# Mutating a minibinder against a protein kinase domain-containing protein

The target is a protein kinase domain-containing protein from Heterotremata.

Target sequence: MGLCEGALLKTLYTHEEDQLCLRALVKLCDVVRRLHACGITHGDIHAGNVMVDADEEGEMEVTLLDFGLAERHTDVARQMDDVFALVKFALRLLPETEELSGVRWALQGAANLNTVEDLLGDALSLHQAANAV

Starting binder sequence: SFNFKATLKEFKNFLKYLKGKLRKGKMSEKDIRKLVKKAGYNILMELMEKNPDEEDIEIAQELFADIFDGDEDDEMTEEALDKLIEKAEEMMQ

Here is the predicted structure of the unmutated complex.
């Protein structure tokens, strides 16, 4: 059985599931990248439109919901809108701790998904290291 | 409200994070320069918008002078980051 079965990222955040949220954000970068590679922009990325499924083995599946504003095109500007939305909501979900301050500042200037994914991966690693038991 | 001294502390920590990325070869000196320049611009704009103290504005302008005036060929070396970190610490006093 998974740690969560079809939970919204918004719910994980309000229950302070920081590690699950960080893992979901990293996976979301890959989901968005694949969406853009297919010529689709989502247009409404936020924690209420992200479904998370995680099992006890640490496998996680992330799904985007509500394509009501989605568009088919390869317009870089529309893809950048998705990237900025991802950054904006990631900054709200990140723990406000000293070890993550550098990542938070770098995210504000991130201009592509590869950079965002790399920074969020750092956030996950730093969070894990700070909270190792 | 905007607290300039606290913001400088966070900026310093951000520079230290970027220095680590540079040392590991995970980010180019050009990309680091872009991020540092963006951060400097954001600090100055937020200071001017929310808490425009003449002394703090002069400090921010002095701190970021080399960043804003740099040639696009001027890369943010580890030595440049170290100097910027030291300058930020000095100005936090």
């Amino acid at each position: 059985m998974g740690l969560c079965e079809g939970a919204l990222l918004k719910t994980l955040y309000t229950h302070e599931e920081d590690q699950l949220c960080l893992r979901a954000l990293v996976k979301l970068c890959d989901v968005v990248r694949r969406l853009h590679a297919c010529g689709i922009t989502h247009g409404d990325i936020h924690a209420g439109n992200v479904m998370v499924d995680a099992d006890e083995e640490g496998e996680m599946e992330v799904t985007l919901l509500d394509f009501g504003l989605a568009e088919r095109h390869t317009d870089v500007a529309r893809q950048m809108d998705d990237v900025f939305a991802l950054v904006k909501f990631a900054l709200r979900l990140l723990p406000e701790t000293e070890e993550l301050s550098g990542v938070r500042w770098a995210l504000q200037g991130a201009a592509n998904l590869n950079t965002v994914e790399d920074l969020l991966g750092d956030a996950l690693s730093l969070h894990q290291a700070a909270n190792a038991v | 409200s905007f607290n300039f001294k606290a913001t400088l502390k966070e900026f310093k920590n951000f520079l230290k994070y970027l220095k680590g990325k540079l040392r590991k070869g995970k980010m180019s000196e050009k990309d680091i320069r872009k991020l540092v320049k963006k951060a400097g611009y954001n600090i100055l704009m937020e200071l001017m918008e929310k808490n425009p103290d003449e002394e703090d504005i002069e400090i921010a302008q002095e701190l970021f002078a080399d960043i804003f005036d740099g040639d696009e060929d001027d890369e943010m070396t580890e030595e440049a980051l170290d100097k910027l970190i030291e300058k930020a610490e000095e100005m936090m006093q």

All structures and binding effects described here are predicted by computation, not measured in a laboratory.

## Step 1: Y17I

With Y17I, the modelled interface deteriorates. The binder's Tyr17, on helix 1, lies against target Gly102, Val103, Leu119 and Asp122, and hydrogen-bonds to Asp122. Isoleucine keeps only the contacts with Gly102 and Val103, probably because it is shorter and has no hydroxyl. Binder Lys9 gains a salt bridge to target Glu98 and binder Glu10 meets target Ser101, but these evidently do not compensate. The starting design remains the incumbent, meaning the best so far.

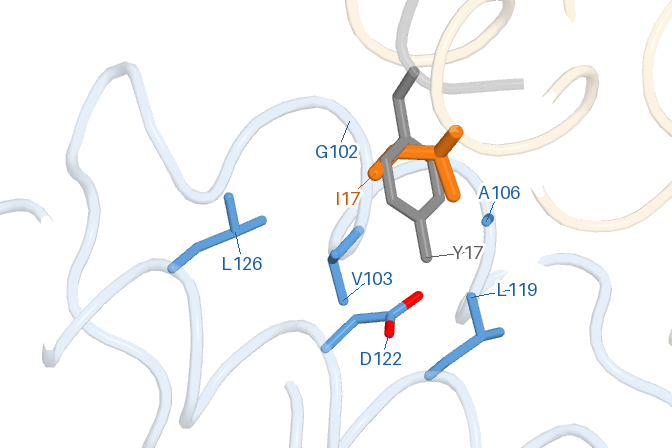
Y17I near target Val103, Leu119 and Asp122, with the old side chain in gray, the new one in orange and target residues in blue. The close-ups each come from a single predicted structure, whose polar contacts are dashed; the text goes by what most predictions agree on, which may be fewer bonds.

## Step 2: K21W

K21W is predicted to impair binding severely. The binder's Lys21, further along helix 1, forms salt bridges with target Asp118 and Asp122. The mutant cannot be placed reliably on the target, so its contacts are unknown. A bulky, neutral indole is presumably a poor substitute for a positive charge beside these carboxylates. Lys21 stays.

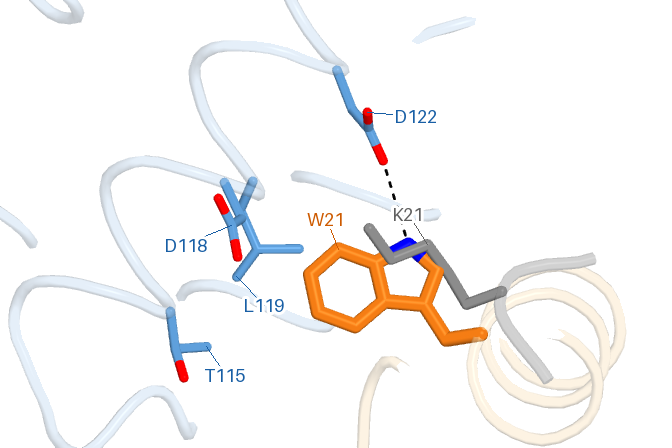
K21W with target Thr115, Asp118, Leu119 and Asp122.

## Step 3: Y17H

Y17H is predicted to be very harmful. No trustworthy binding arrangement emerges to compare with tyrosine's. Histidine is aromatic and can hydrogen-bond, but it is smaller and more polar, so it may neither reach target Asp122 nor suit Val103 and Leu119. Together with the isoleucine result, this suggests that the site needs both length and a nonpolar surface. The incumbent keeps Tyr17.

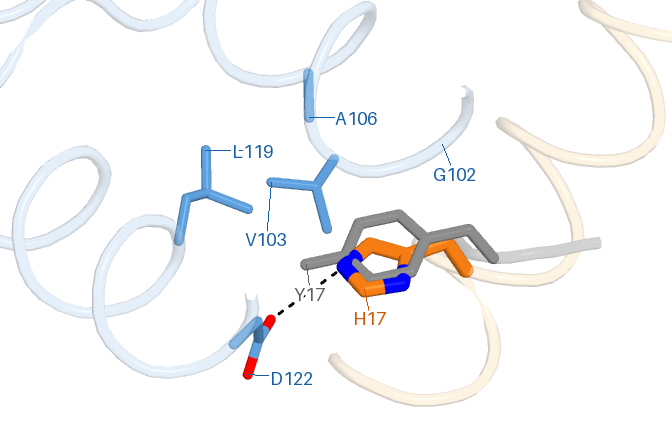
Y17H with target Gly102, Val103, Leu119 and Asp122.

## Step 4: F14K

The modelled interface deteriorates sharply with F14K. The binder's Phe14, on helix 1, rests against target Trp105 and Ala106, while the lysine variant has no dependable placement. The likely problem is burying a charge against a hydrophobic patch that offers it no partner. The mutation is dropped.

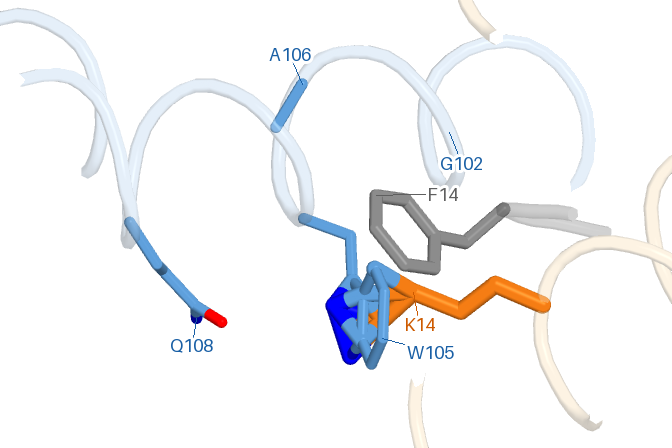
F14K with target Gly102, Trp105, Ala106 and Gln108.

## Step 5: K38Q

K38Q is predicted to impair binding. The binder's Lys38, on helix 2, only grazes target Gln108 and Gly109, whereas glutamine settles against Gly109. The contacts do not explain the loss, although removing a positive charge could matter against a target rich in acidic residues. The incumbent is unchanged.

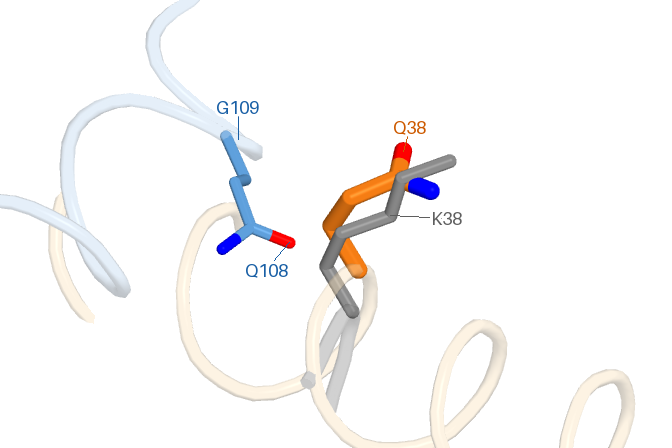
K38Q beside target Gln108 and Gly109.

## Step 6: E10D, A39G and I43V

Together, E10D, A39G and I43V are predicted to be very harmful. Each shortens a binder side chain that touches target Trp105. On helix 1, Asp10 still meets the indole but loses the hydrogen bond that Glu10 makes. On helix 2, Gly39 hardly reaches it, while Val43 stays in contact. Binder Thr7 also loses its hold on Trp105, though Lys9 gains a salt bridge to target Glu98.

A looser fit around the tryptophan is a plausible cause, but no single mutation can be blamed. None is kept.

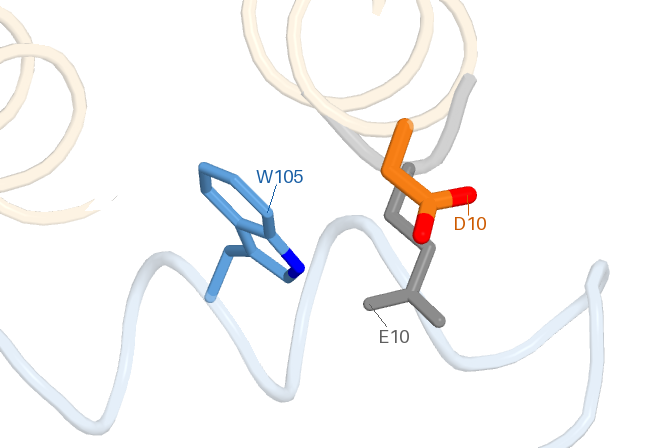
E10D beside target Trp105.

## Step 7: D31E

With D31E, the modelled interface improves. The binder's Asp31, on helix 2, has no stable contact with the target, but Glu31 hydrogen-bonds to target Thr115. The charge is the same, so the extra methylene probably helps by bringing the carboxylate within reach. This design becomes the incumbent.

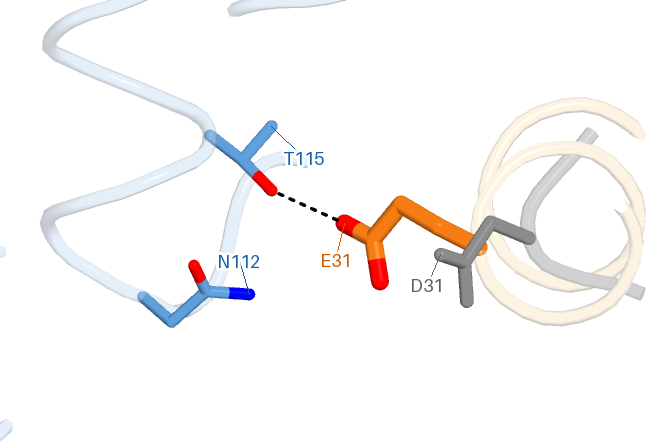
D31E with target Asn112 and Thr115.

## Step 8: K9R, K38Q and K83A

The combination of K9R, K38Q and K83A is predicted to impair binding. The binder's Lys9, on helix 1, brushes target Glu98, and arginine makes no lasting contact in this variant. Binder position 38 touches target Gly109 as either lysine or glutamine, and position 83, on helix 4, has no steady contact either way. K38Q is a reasonable suspect given step 5, but the effects cannot be separated. The D31E design stays.

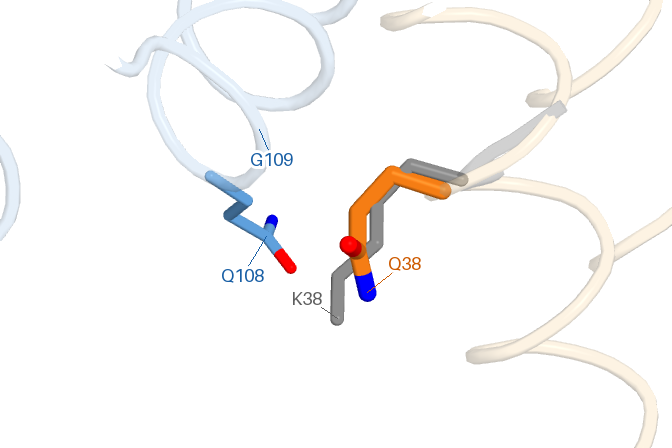
K38Q with target Gln108 and Gly109.

## Step 9: A6K, F14M and Q61E

As a set, A6K, F14M and Q61E are predicted to be helpful. Binder positions 6 (helix 1) and 61 (helix 3) make no steady target contact before or after. Met14 preserves the phenylalanine's contacts with target Trp105 and Ala106 and adds Gly102. Nearby, binder Glu10 now touches target Ser101, and binder Asn13 hydrogen-bonds to that serine. In exchange, binder Phe11 leaves Trp105 and Tyr17 leaves Gly102.

Methionine is flexible and, unlike lysine, nonpolar, so it may mould itself to this patch. It is not tested alone, however, and the credit belongs to the group. All three mutations enter the incumbent.

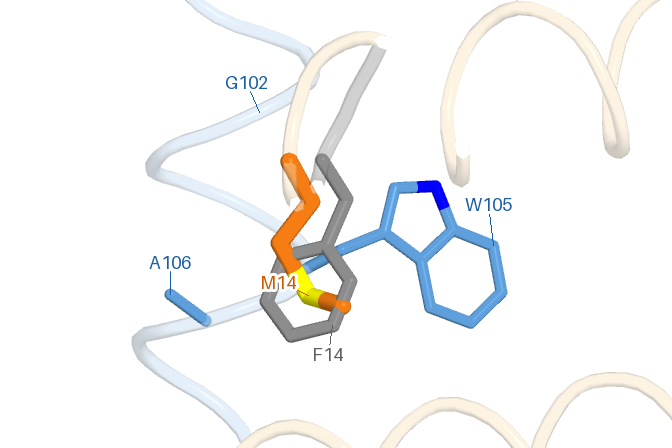
F14M with target Gly102, Trp105 and Ala106.

## Step 10: M14Q, L18W and K21E

Combining M14Q, L18W and K21E makes the modelled interface deteriorate drastically. The complex is too uncertain to read contacts from, but each mutation on helix 1 carries a chemical risk. Gln14 brings a polar amide to the patch around target Trp105. Trp18 adds bulk where leucine only skims target Ala106. Glu21 replaces the salt-bridging lysine with a charge that should repel target Asp118 and Asp122. Any of these could contribute, and all are discarded.

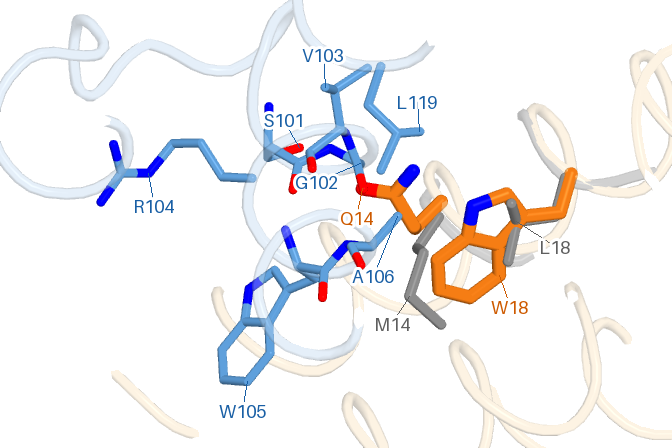
M14Q and L18W, with the variant laid onto the earlier design's pose, near target Gly102, Trp105, Ala106 and Leu119.

## Step 11: E10N

E10N is predicted to be harmless, with no clear gain. The binder's Glu10 touches target Ser101 and hydrogen-bonds to Trp105, whereas asparagine simply lies against Trp105. Meanwhile, binder Asn13 gains a hydrogen bond to target Glu98, and Tyr17 regains target Gly102. These changes may offset each other, and the bond to the indole appears dispensable. The incumbent retains Glu10.

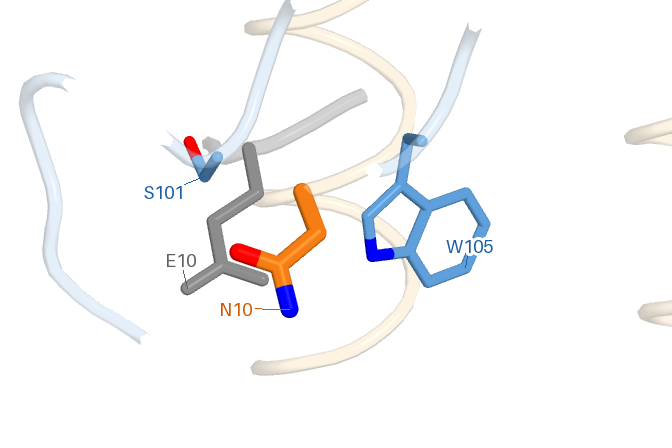
E10N beside target Ser101 and Trp105.

## Step 12: K9R

On its own, K9R is predicted to improve binding. In the incumbent, binder Lys9 already forms a salt bridge with target Glu98. Arginine keeps the bridge and also fits snugly against the glutamate, while binder Asn13 picks up a hydrogen bond to it. The broad, flat guanidinium group probably engages Glu98 more fully than an amine does.

The same mutation is part of the losing set in step 8, where both the background and the companions differ, so a group's result need not apply to each member. Arg9 joins the incumbent.

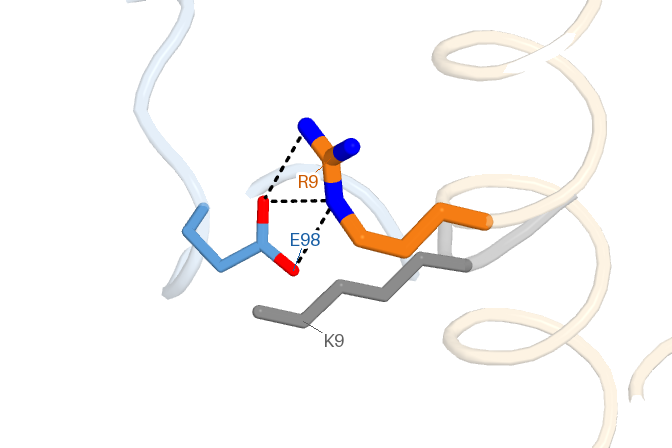
K9R beside target Glu98.

## Step 13: E10N, A39G and E86A

The modelled interface holds roughly steady with E10N, A39G and E86A. Binder Asn10 again trades the Ser101 contact and the Trp105 hydrogen bond for simple contact with the target's indole. Position 39 is now marginal to Trp105 as either alanine or glycine, and position 86, on helix 4, has no steady contact. Binder Phe11 and Asn42 come against Trp105 and Tyr17 against Gly102, while Leu35 loses target Ala106. The rearrangement seems to balance out, and the incumbent stays.

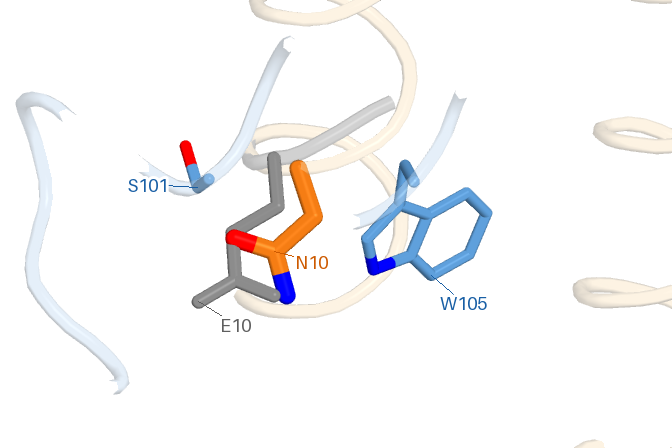
E10N with target Ser101 and Trp105.

## Step 14: E10N, K38Q and A39G

The trio of E10N, K38Q and A39G is predicted to be harmful. Binder Asn10 and Gly39 behave as in step 13, with the same gains by Phe11, Tyr17 and Asn42. Gln38 touches target Gly109 just as lysine does, so the contacts give no explanation. Still, having K38Q in place of E86A is the only difference from that neutral variant, which agrees with step 5 in pointing to Gln38. The set is not kept.

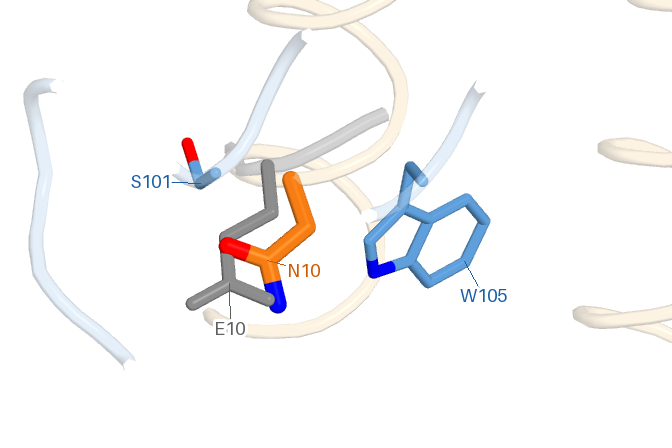
E10N next to target Ser101 and Trp105.

## Step 15: E90K

E90K leaves predicted binding about the same. Neither residue at this position on the binder's helix 4 makes a steady target contact, which probably explains why even a charge reversal is tolerated. The incumbent keeps Glu90.

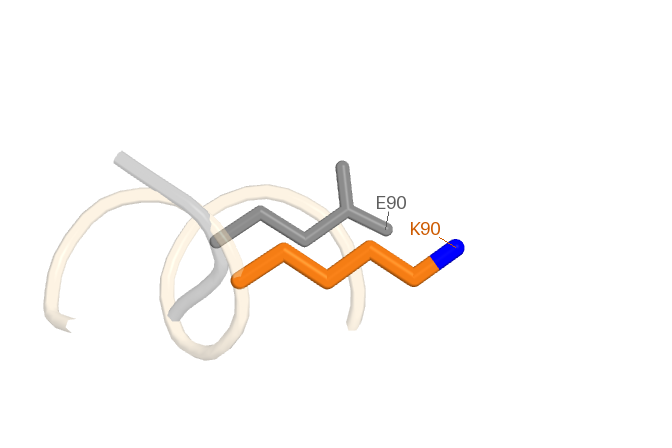
E90K, with no target residue close enough to be drawn.

## Step 16: T7Q, E10R and K26R

Applied together, T7Q, E10R and K26R are predicted to impair binding greatly. In the incumbent, binder Thr7 and Glu10 both engage target Trp105, while Lys26, in a loop, sits at the fringe of target Asp118. The variant yields no credible docked structure. Longer side chains at 7 and 10 might crowd the tryptophan, but the individual effects are unresolved. None carries forward.

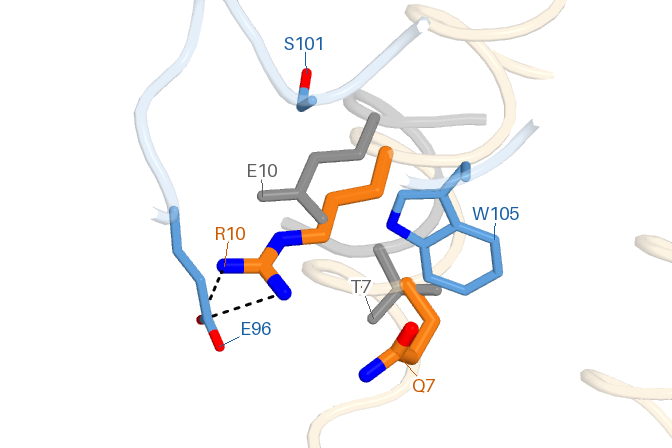
E10R and T7Q with target Glu96, Ser101 and Trp105.

## Step 17: I32V

I32V is predicted to be harmless but no better. Position 32, on the binder's helix 2, has no stable target contact with either side chain, so losing a methyl group plausibly matters little. Ile32 remains.

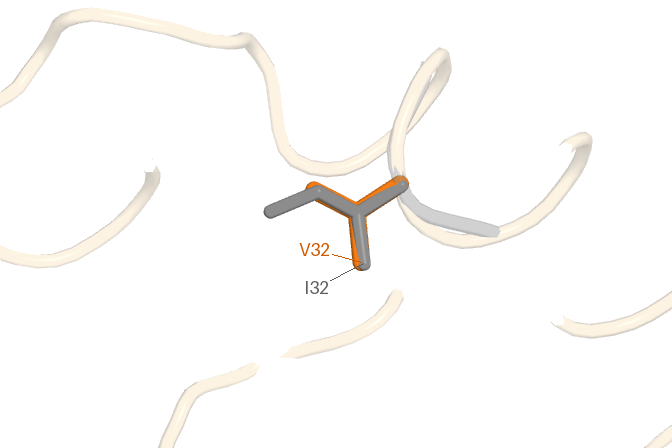
I32V, with no target residue near enough to be shown.

## Step 18: E10L

With E10L, the modelled interface neither improves nor deteriorates appreciably. Leucine gives up the glutamate's contact with target Ser101 and its hydrogen bond to Trp105, and lies against the indole instead. Binder Phe11 regains Trp105, and target Gly102 is touched by Tyr17 instead of Met14. As with asparagine, surface contact seems able to stand in for the hydrogen bond. The incumbent is retained.

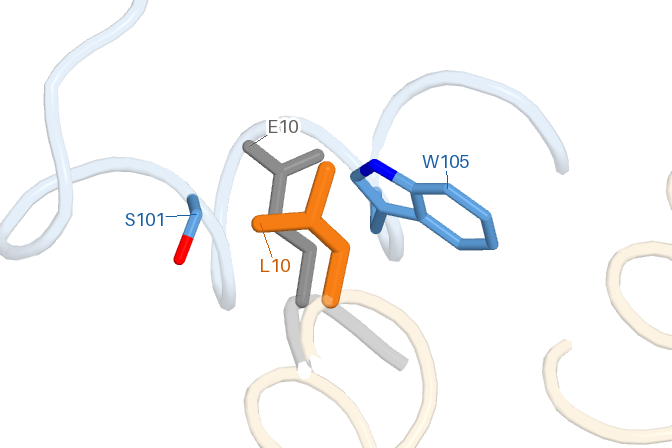
E10L beside target Ser101 and Trp105.

## The final design

The best design overall is the one from step 12, carrying A6K, K9R, F14M, D31E and Q61E. It is predicted to bind far better than the start, and its interface is modelled with confidence.

Final binder sequence: SFNFKKTLREFKNMLKYLKGKLRKGKMSEKEIRKLVKKAGYNILMELMEKNPDEEDIEIAEELFADIFDGDEDDEMTEEALDKLIEKAEEMMQ

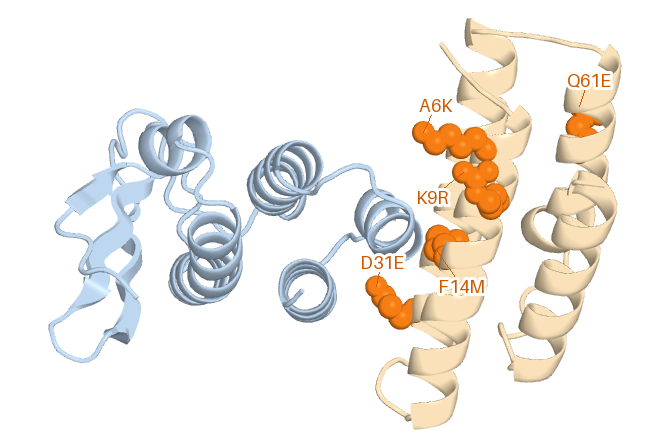
The whole final complex, with the target in pale blue, the binder in pale orange and the side chains that differ from the start as orange spheres.

## What this target wants from a binder

The predictions favor a close, largely nonpolar fit around target Trp105, supplied by binder Thr7, Glu10, Met14 and Ile43, with Leu35 covering neighboring Ala106 and Gly109. Position 14 suits methionine or phenylalanine. Position 10 accepts glutamate, asparagine or leucine, while aspartate and arginine appear only in strongly unfavorable combinations.

Around that center, the predictions favor polar side chains with enough reach. Binder Arg9 pairs with target Glu98, and Asn13 hydrogen-bonds to Glu98 and Ser101. Binder Tyr17 spans target Val103, Leu119 and Asp122, and Lys21 bridges Asp118 and Asp122. Binder Glu31 hydrogen-bonds to target Asn112 and Thr115. Lysine is preferred to glutamine at 38, for reasons the contacts leave open.

The models argue against lysine at 14, smaller side chains at 17, giving up the lysine at 21, and trimming positions 10, 39 and 43 all at once. The lone mutations away from the interface, at 32 and 90, make little predicted difference.